# Designing a minibinder against a DUF5615 protein

An arginine sits at the start of a helix, just after a proline, on the surface of a DUF5615 domain-containing protein from Chloroflexota. Around it lies our target site, a mix of charged side chains and a small nonpolar patch. All the structures and outcomes described here are model predictions, with no experiment behind them.

Target sequence: MGDSGLSLRFLTDEDVPRSTARVLRDAGFDAVDVRDVGLRGKSDAQVYAFAQHENRLLITCDLGFSNILNFPPAESAGLLVVRIPDSEPIDVFNHEVLQAVTEIGENLRQHLAIVEKGKVRLRG

Starting binder, 67 residues: PDIEDLGLSKEEAEKAIDEVSKEGIKGFNEMFDEVAKILGVEITEENYDKYYDPFEEVLNEYKKKRQ

A model of the two together, with the target as the first chain:
Amino acid sequence: MGDSGLSLRFLTDEDVPRSTARVLRDAGFDAVDVRDVGLRGKSDAQVYAFAQHENRLLITCDLGFSNILNFPPAESAGLLVVRIPDSEPIDVFNHEVLQAVTEIGENLRQHLAIVEKGKVRLRG
Amino acid sequence: PDIEDLGLSKEEAEKAIDEVSKEGIKGFNEMFDEVAKILGVEITEENYDKYYDPFEEVLNEYKKKRQ
């Protein structure tokens, strides 16, 4: 049931730069941003449900998604919570996300990953 | 297109970003909304795509200058 031969699929949340999905697409991933699929202004629950339905790993800056009781990673395609300071350039944000996705690869599936500047760690 | 192709001043946009940043940055959506207000731009469903990407580019350049 694992997807070792296909690219990972992502949904980027509204608190993530719109360009993050484009950077992921340029690297060969199937990535869409909530702003481009009619989810602008939707709740965390609505965004999570859409990601589940579409089998997309959700990328977000909202720490609420790290509450595994409310958003169980095993019941989703996976979750990446990004904790990069607002003072960092968007290029740095996008680089760290791309680096984390590339480094962890298939192990992201159905896990919670915490992405910080210069490191990524899996939970669950 | 870049922000000047939209009839806006890059310098005024950067100044607006600086003002909003001093009030406590909230996030990209809030930054975009507040900066648009300062620049006198009404953001709608129809023009969102036109303004957002140029704004993100200016914001990125602004942050780079403060490295």
């Amino acid at each position: 049931m694992g997807d070792s031969g296909l690219s990972l699929r992502f949904l980027t949340d509204e608190d993530v730069p719109r360009s993050t999905a484009r950077v992921l697409r340029d690297a060969g991933f199937d990535a869409v941003d909530v702003r481009d699929v009619g989810l602008r202004g939707k709740s965390d629950a609505q965004v999570y449900a859409f990601a589940q339905h579409e089998n997309r790993l959700l990328i977000t800056c909202d720490l609420g998604f790290s509450n595994i009781l409310n958003f169980p990673p095993a019941e989703s395609a996976g979750l990446l919570v990004v904790r990069i300071p607002d003072s960092e350039p968007i290029d740095v944000f996008n680089h760290e996300v791309l680096q984390a996705v590339t480094e962890i690869g298939e192990n992201l599936r159905q896990h919670l990953a915490i992405v910080e500047k210069g490191k990524v760690r899996l939970r669950g | 297109p870049d922000i000047e192709d939209l009839g806006l001043s890059k310098e005024e946009a950067e100044k607006a970003i600086d003002e909003v940043s001093k009030e406590g940055i909230k996030g990209f959506n809030e930054m975009f909304d507040e900066v648009a207000k300062i620049l006198g731009v009404e953001i709608t469903e129809e023009n969102y795509d036109k303004y957002y990407d140029p704004f993100e580019e200016v914001l990125n350049e602004y942050k780079k200058k403060r490295q």

That arginine is the target's Arg18. The binder's third helix runs past it toward target Pro89, Ile90 and Asp91, while its second helix meets target Glu14, Val16 and Pro17. Each variant is made from, and compared with, the best design so far, called the incumbent.

## The target's arginines and the binder's second helix

What does p.Phe28Leu + p.Tyr48Phe + p.Asp53Asn do to the binder? It is predicted to weaken binding greatly, and no reliable complex emerges. In the starting design, Phe28 rests on target Val16, Pro17 and Ile90, Tyr48 lies against target Arg35 and Arg40, and Asp53 pairs with target Arg18. A ring, a hydroxyl and a charge disappear together, so their effects cannot be separated.

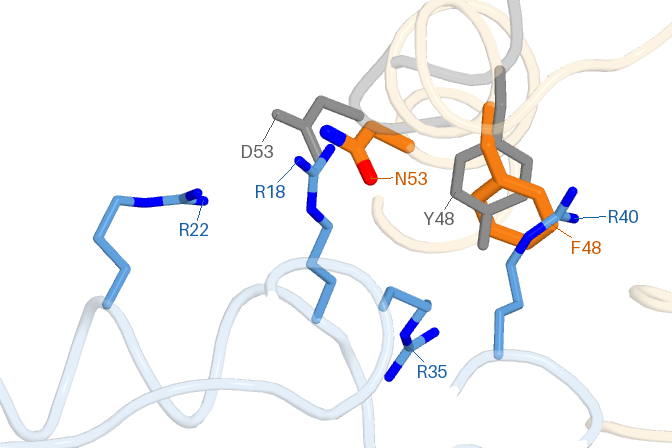
Mutations p.Tyr48Phe + p.Asp53Asn are overlaid on the earlier pose, with old side chains gray, new ones orange, and target Arg18, Arg22, Arg35 and Arg40 blue. These views use one predicted model apiece and draw its polar contacts as dashes; the text follows the consensus of the predictions, so the two can differ.

How does shortening a loop acid with p.Glu45Asp turn out? Binding is predicted to strengthen, and this variant becomes the incumbent. Either acid forms a salt bridge with target Arg40, but binder Tyr48 now also hydrogen-bonds to target Arg35. Aspartate has less freedom to move than glutamate and may hold this corner in a better geometry.

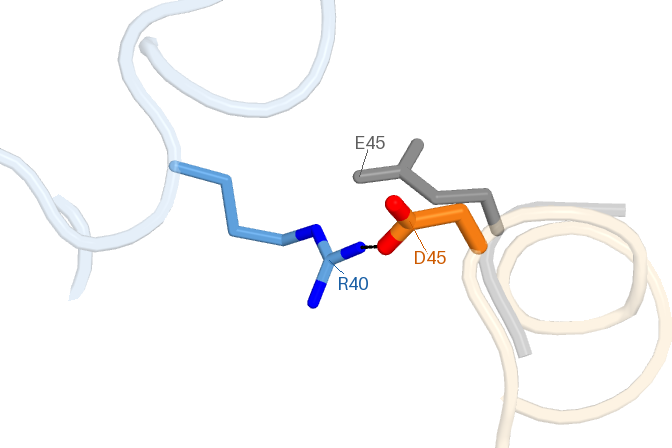
The p.Glu45Asp mutation is shown beside target Arg40.

What follows from p.Lys26Thr + p.Gly27Lys + p.Phe28Leu? Predicted binding weakens sharply, and the binder cannot be placed with confidence. In the incumbent, Lys26 only grazes target Asp86, Gly27 has no lasting contact, and Phe28 touches target Pro17 and Ile90. Changing consecutive residues might disturb the turn into the second helix, though the contacts do not establish a cause.

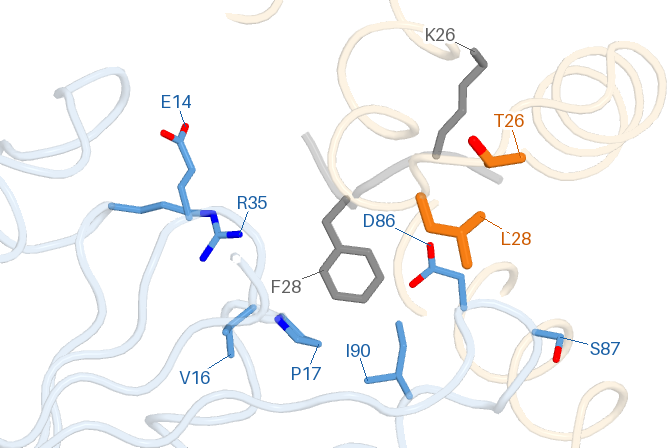
Mutations p.Lys26Thr + p.Phe28Leu are laid onto the earlier pose near target Pro17, Asp86 and Ile90.

And what of p.Lys26Thr + p.Phe28Leu + p.Asp33Leu? This set is predicted to strengthen binding, and all three mutations carry forward. Binder Thr26 rests against target Asp86 and hydrogen-bonds to it, while binder Ile25 lets go of that residue. The smaller Leu28 keeps target Pro17 but loses Ile90, and binder Tyr52 gains packing against target Arg35.

Binder position 33 makes no consistent contact before or after, so any contribution is probably indirect, perhaps through leucine's preference for helices. The other two mutations also appeared in the previous variant, which shows how much the accompanying changes matter.

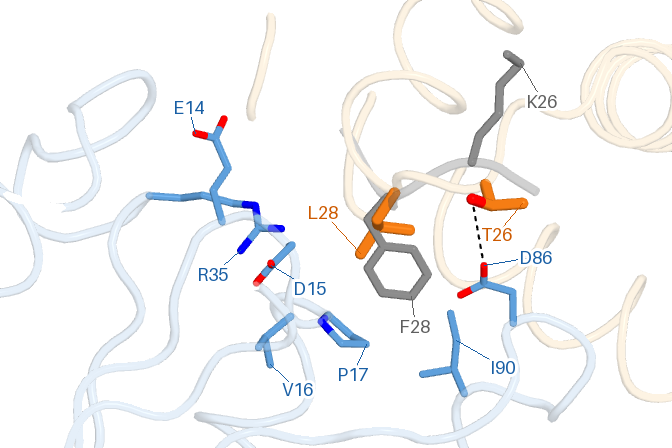
Mutations p.Lys26Thr + p.Phe28Leu appear with target residues including Pro17, Asp86 and Ile90.

## The third helix and its neighbors

How does the binder respond to p.Asn29Tyr + p.Glu56Lys + p.Gln67Leu? A large weakening of binding is predicted, with no trustworthy pose. The incumbent's Asn29 touches target Glu14, and its Gln67 meets target Pro89 and the Ser87 backbone. Its Glu56 lies against target Pro17 and Ile90 while hydrogen-bonding to Ser19 and to the backbone of Arg18 and Ser19. Backbone NH groups at the start of a helix welcome a negative charge, so lysine is a plausible mismatch, although the other mutations may contribute.

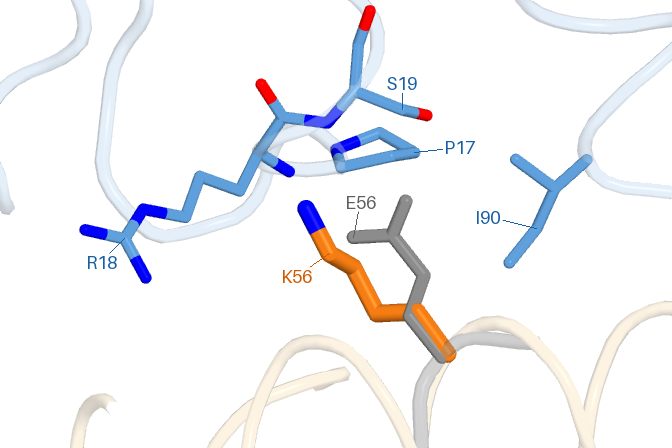
The p.Glu56Lys mutation is superimposed on the earlier pose beside target Pro17, Arg18, Ser19 and Ile90.

What comes of exchanging positive side chains with p.Lys65Arg? Predicted binding stays about the same, and the incumbent remains. Although this position belongs to the binder's third helix, neither side chain engages the target consistently.

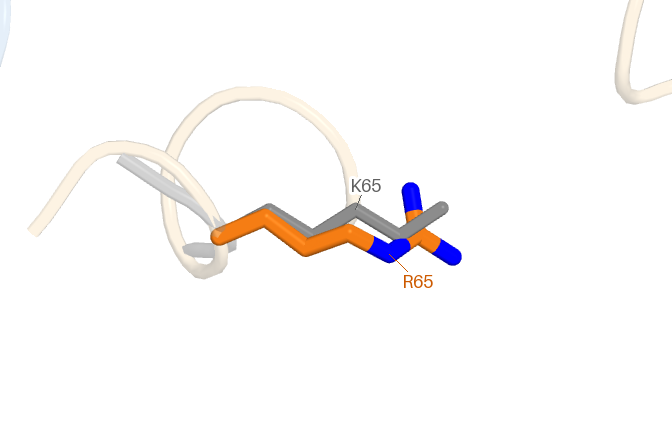
The p.Lys65Arg mutation is shown with no target residue near enough to draw.

Where does p.Tyr52Asn + p.Glu56Gly + p.Lys64Gln lead? It is predicted to weaken binding severely, leaving the binder's placement uncertain. The incumbent's Tyr52 lies against target Arg18 and Arg35 and hydrogen-bonds to the latter, while its Lys64 touches target Pro89 and pairs with Asp91. Glycine also removes the hydrogen-bonding side chain of binder Glu56 and may loosen the helix. Any of these changes could matter.

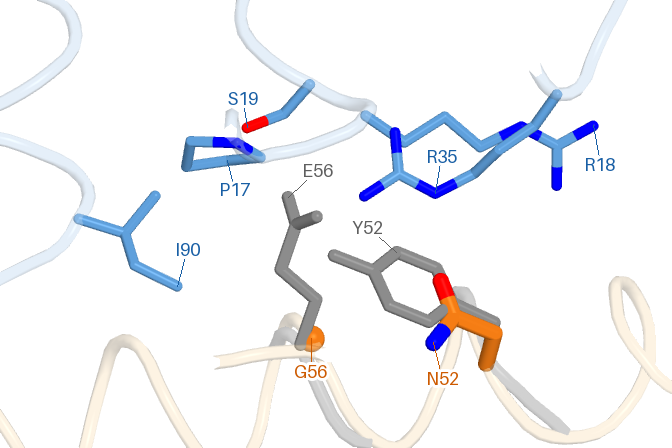
Mutations p.Tyr52Asn + p.Glu56Gly are overlaid on the earlier pose near target Arg18, Ser19 and Arg35.

What is the effect of p.Leu28Phe + p.Asn29Asp + p.Asp45Ser? Modelled binding weakens greatly. Binder Phe28 reaches target Asp15, Val16 and Ile90 as well as Pro17. Ser45 gives up the salt bridge to target Arg40, and Asp29 takes it over, but sits close to the like charge of target Glu14. Binder Glu56 gains packing on target Ser19, while binder Tyr48 and Tyr52 both lose hold of target Arg35. Repulsion and the lost tyrosine contacts may outweigh the added packing.

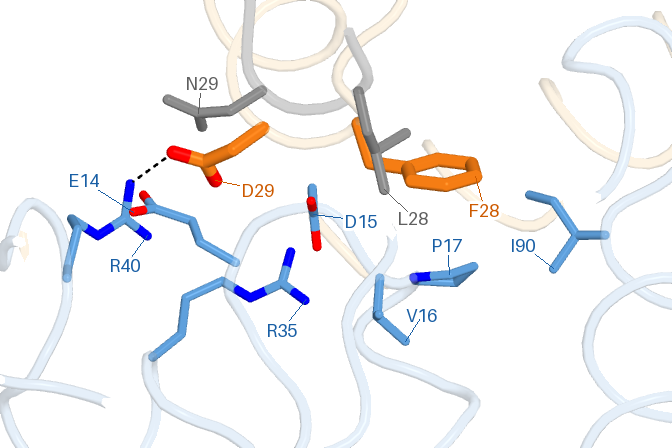
Mutations p.Leu28Phe + p.Asn29Asp appear with target residues including Glu14, Pro17, Arg35 and Arg40.

## The binder's amino terminus, loop and central tyrosine

What does a charge reversal, p.Asp2Arg, accomplish? It leaves predicted binding essentially unchanged and is not kept. Neither residue has a steady partner on the target, so the charge here seems to matter little.

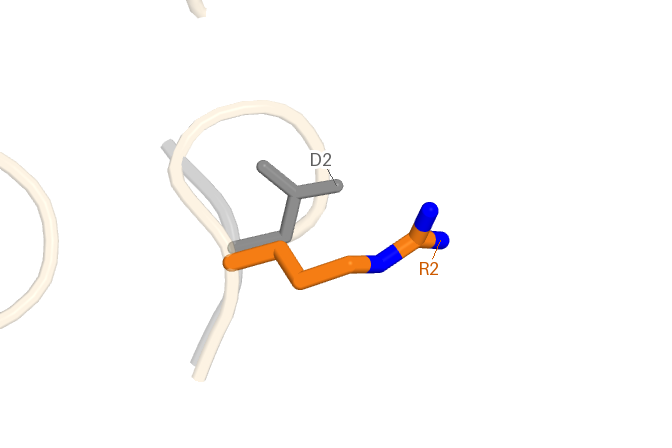
The p.Asp2Arg mutation is shown with no target residue in drawing range.

What happens when p.Thr26Lys restores the binder's original lysine? Little changes in predicted binding, and Thr26 stays. Lysine gives up threonine's hydrogen bond and merely brushes target Asp86, but binder Lys63 gains a salt bridge to that acid, which may compensate. This suggests that the earlier gain did not depend on Thr26.

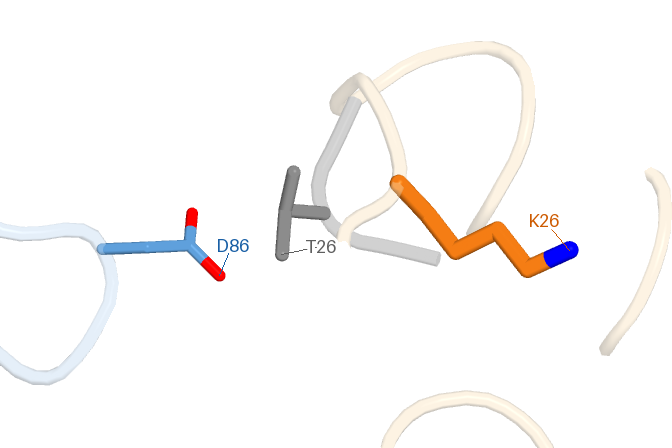
The p.Thr26Lys mutation is shown beside target Asp86.

How does the binder fare with p.Tyr52Glu? This single mutation is predicted to weaken binding drastically. Glutamate still lies against target Arg18 and Arg35 and even forms salt bridges with both, but binder Asp53 loses its own bridge to Arg18. The broad tyrosine ring probably suits these flat arginine groups better than another acid, which is costly to strip of water and may compete with its neighbor. Opposite charges alone do not guarantee a better fit.

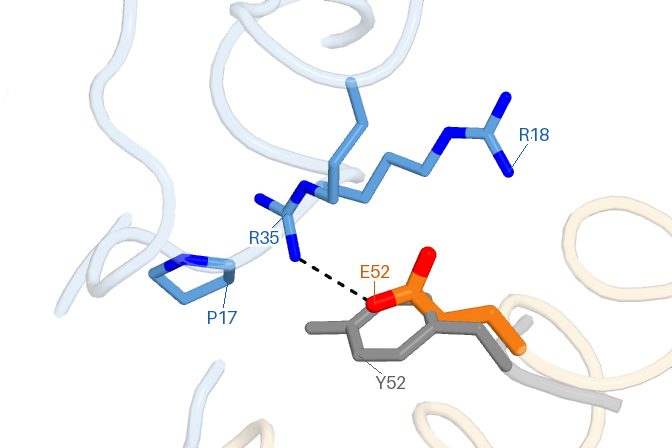
The p.Tyr52Glu mutation appears with target Pro17, Arg18 and Arg35.

What about the neutral side chain introduced by p.Asp2Thr? No appreciable change in binding is predicted, so the incumbent stands. Like aspartate and arginine at this binder position, threonine makes no lasting contact with the target.

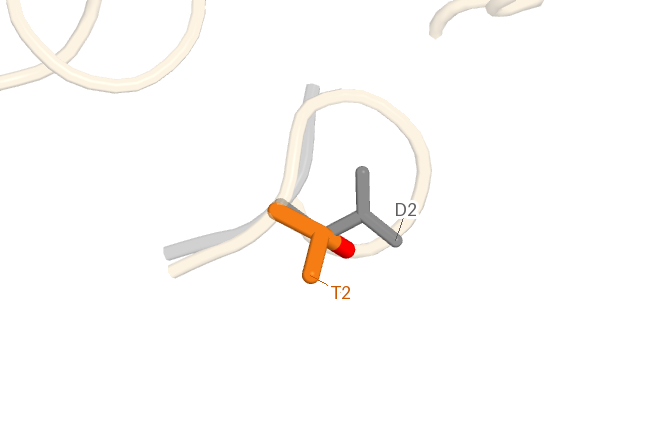
The p.Asp2Thr mutation is shown without target residues, as none lies close enough.

## The surface from target Asp36 to Asp91

What results from p.Asp49Gln + p.Lys63Arg + p.Lys64Glu? Binding is predicted to weaken greatly, and no dependable pose is found. In the incumbent, Asp49 pairs with target Arg18, and Lys63 lies along target Glu88 and Pro89 while hydrogen-bonding to the Asp86 backbone. Reversing the charge of binder Lys64 would turn its attraction to target Asp91 into repulsion, a plausible cause that this variant does not isolate.

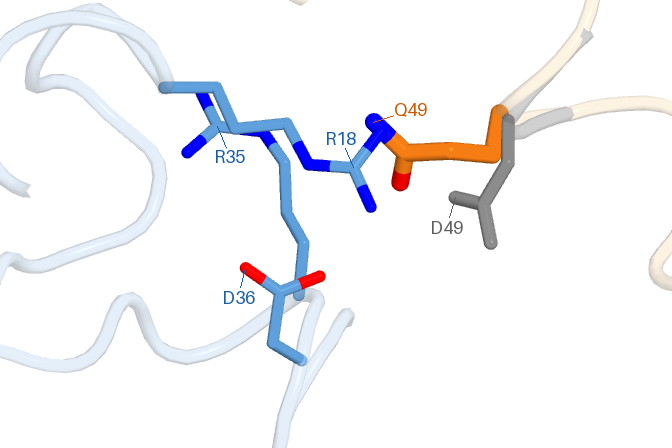
The p.Asp49Gln mutation is laid onto the earlier pose near target Arg18, Arg35 and Asp36.

How does p.Leu28Glu + p.Asp49Pro + p.Glu56Tyr compare? Its predicted binding is far weaker, without a convincing bound arrangement. A charge replaces the leucine on target Pro17, proline removes a salt bridge to target Arg18, and a bulky ring replaces the acid at target Ser19. Each is a reasonable suspect.

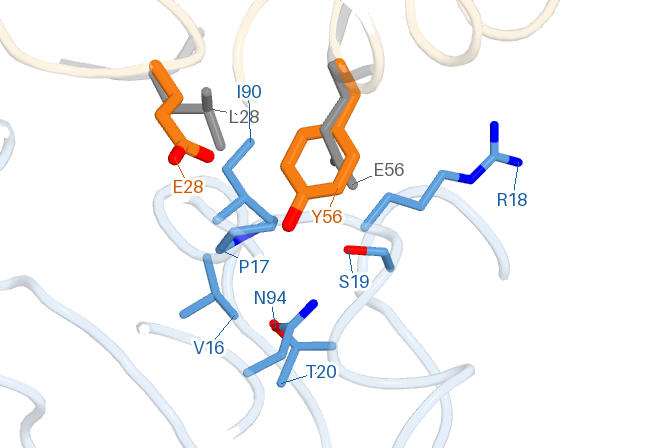
Mutations p.Leu28Glu + p.Glu56Tyr are superimposed on the earlier pose near target Pro17, Arg18, Ser19 and Ile90.

What does p.Val20Ala + p.Gly27Lys + p.Asp49Asn bring? It is predicted to strengthen binding and becomes the incumbent. Binder Asn49 trades the salt bridge with target Arg18 for packing against it, and hydrogen-bonds to target Asp36. In the starting design, Asp49 sat close to that same acid, so a neutral amide able to donate a hydrogen bond may suit the spot better.

Binder positions 20 and 27 have no steady target contact before or after, but indirect contributions cannot be excluded. Lys27, once part of a poorly faring variant, is evidently tolerated in this setting.

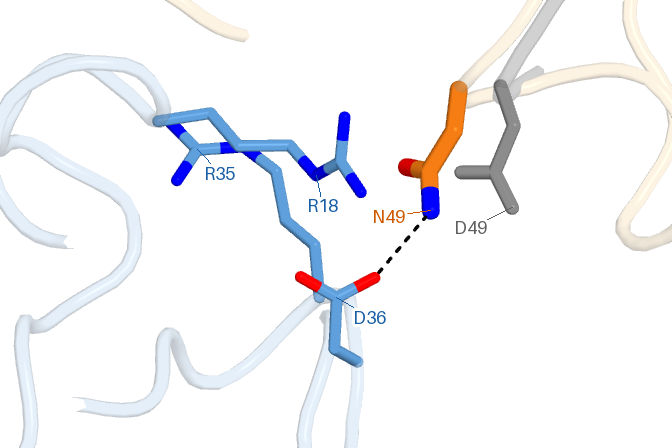
The p.Asp49Asn mutation appears with target Arg18, Arg35 and Asp36.

What happens with p.Asp53Glu + p.Glu56Thr + p.Lys63Leu? The prediction is a steep weakening of binding, with no reliable placement, and the mutations are dropped. The longer acid may alter the salt bridge to target Arg18, threonine may fall short of target Ser19, and leucine's side chain cannot hydrogen-bond to the target's Asp86 backbone. Their separate costs are unknown.

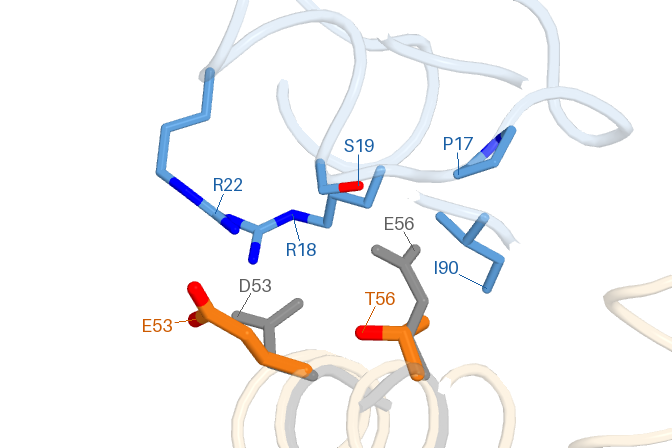
Mutations p.Asp53Glu + p.Glu56Thr are overlaid on the earlier pose near target Arg18, Ser19, Arg22 and Ile90.

## The whole interface

The best design carries p.Val20Ala + p.Lys26Thr + p.Gly27Lys + p.Phe28Leu + p.Asp33Leu + p.Glu45Asp + p.Asp49Asn. Together these are predicted to strengthen binding greatly over the start, with a confidently modelled interface.

Final sequence: PDIEDLGLSKEEAEKAIDEASKEGITKLNEMFLEVAKILGVEITDENYNKYYDPFEEVLNEYKKKRQ

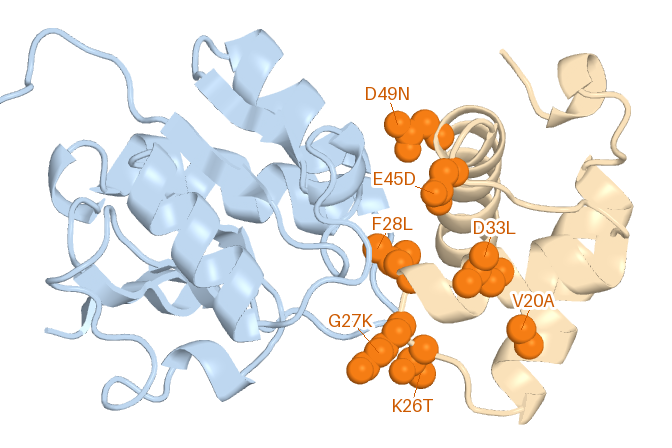
The final complex shows the target in pale blue and the binder in pale orange, with side chains that differ from the start as orange spheres.

The predictions favor a binder that meets the target's arginines with both acids and rings: Asp45 for Arg40, Asp53 for Arg18, Tyr48 against Arg35 and Arg40, and Tyr52 against Arg18 and Arg35. Single mutations support the choices at binder positions 45 and 52. Combined mutations point, less directly, to asparagine at 49 beside target Asp36, leucine at 28 on target Pro17, and a small neutral amide at 29 beside target Glu14.

Farther along, the favored design keeps Glu56 at the target's Arg18 and Ser19 backbone; every variant replacing it fared far worse, though none changed it alone. Nonpolar Leu59 covers target Ile90, Asn60 and Lys64 offer target Asp91 a hydrogen bond and a positive charge, and Lys63 and Gln67 hydrogen-bond to the backbone of the neighboring target loop. Binder positions 2, 26 and 65 tolerated the changes tried. The predictions argue against trading the binder's Tyr52 for an acid and, more tentatively, against removing Glu56 or placing acids next to target Glu14, Asp36 or Asp91.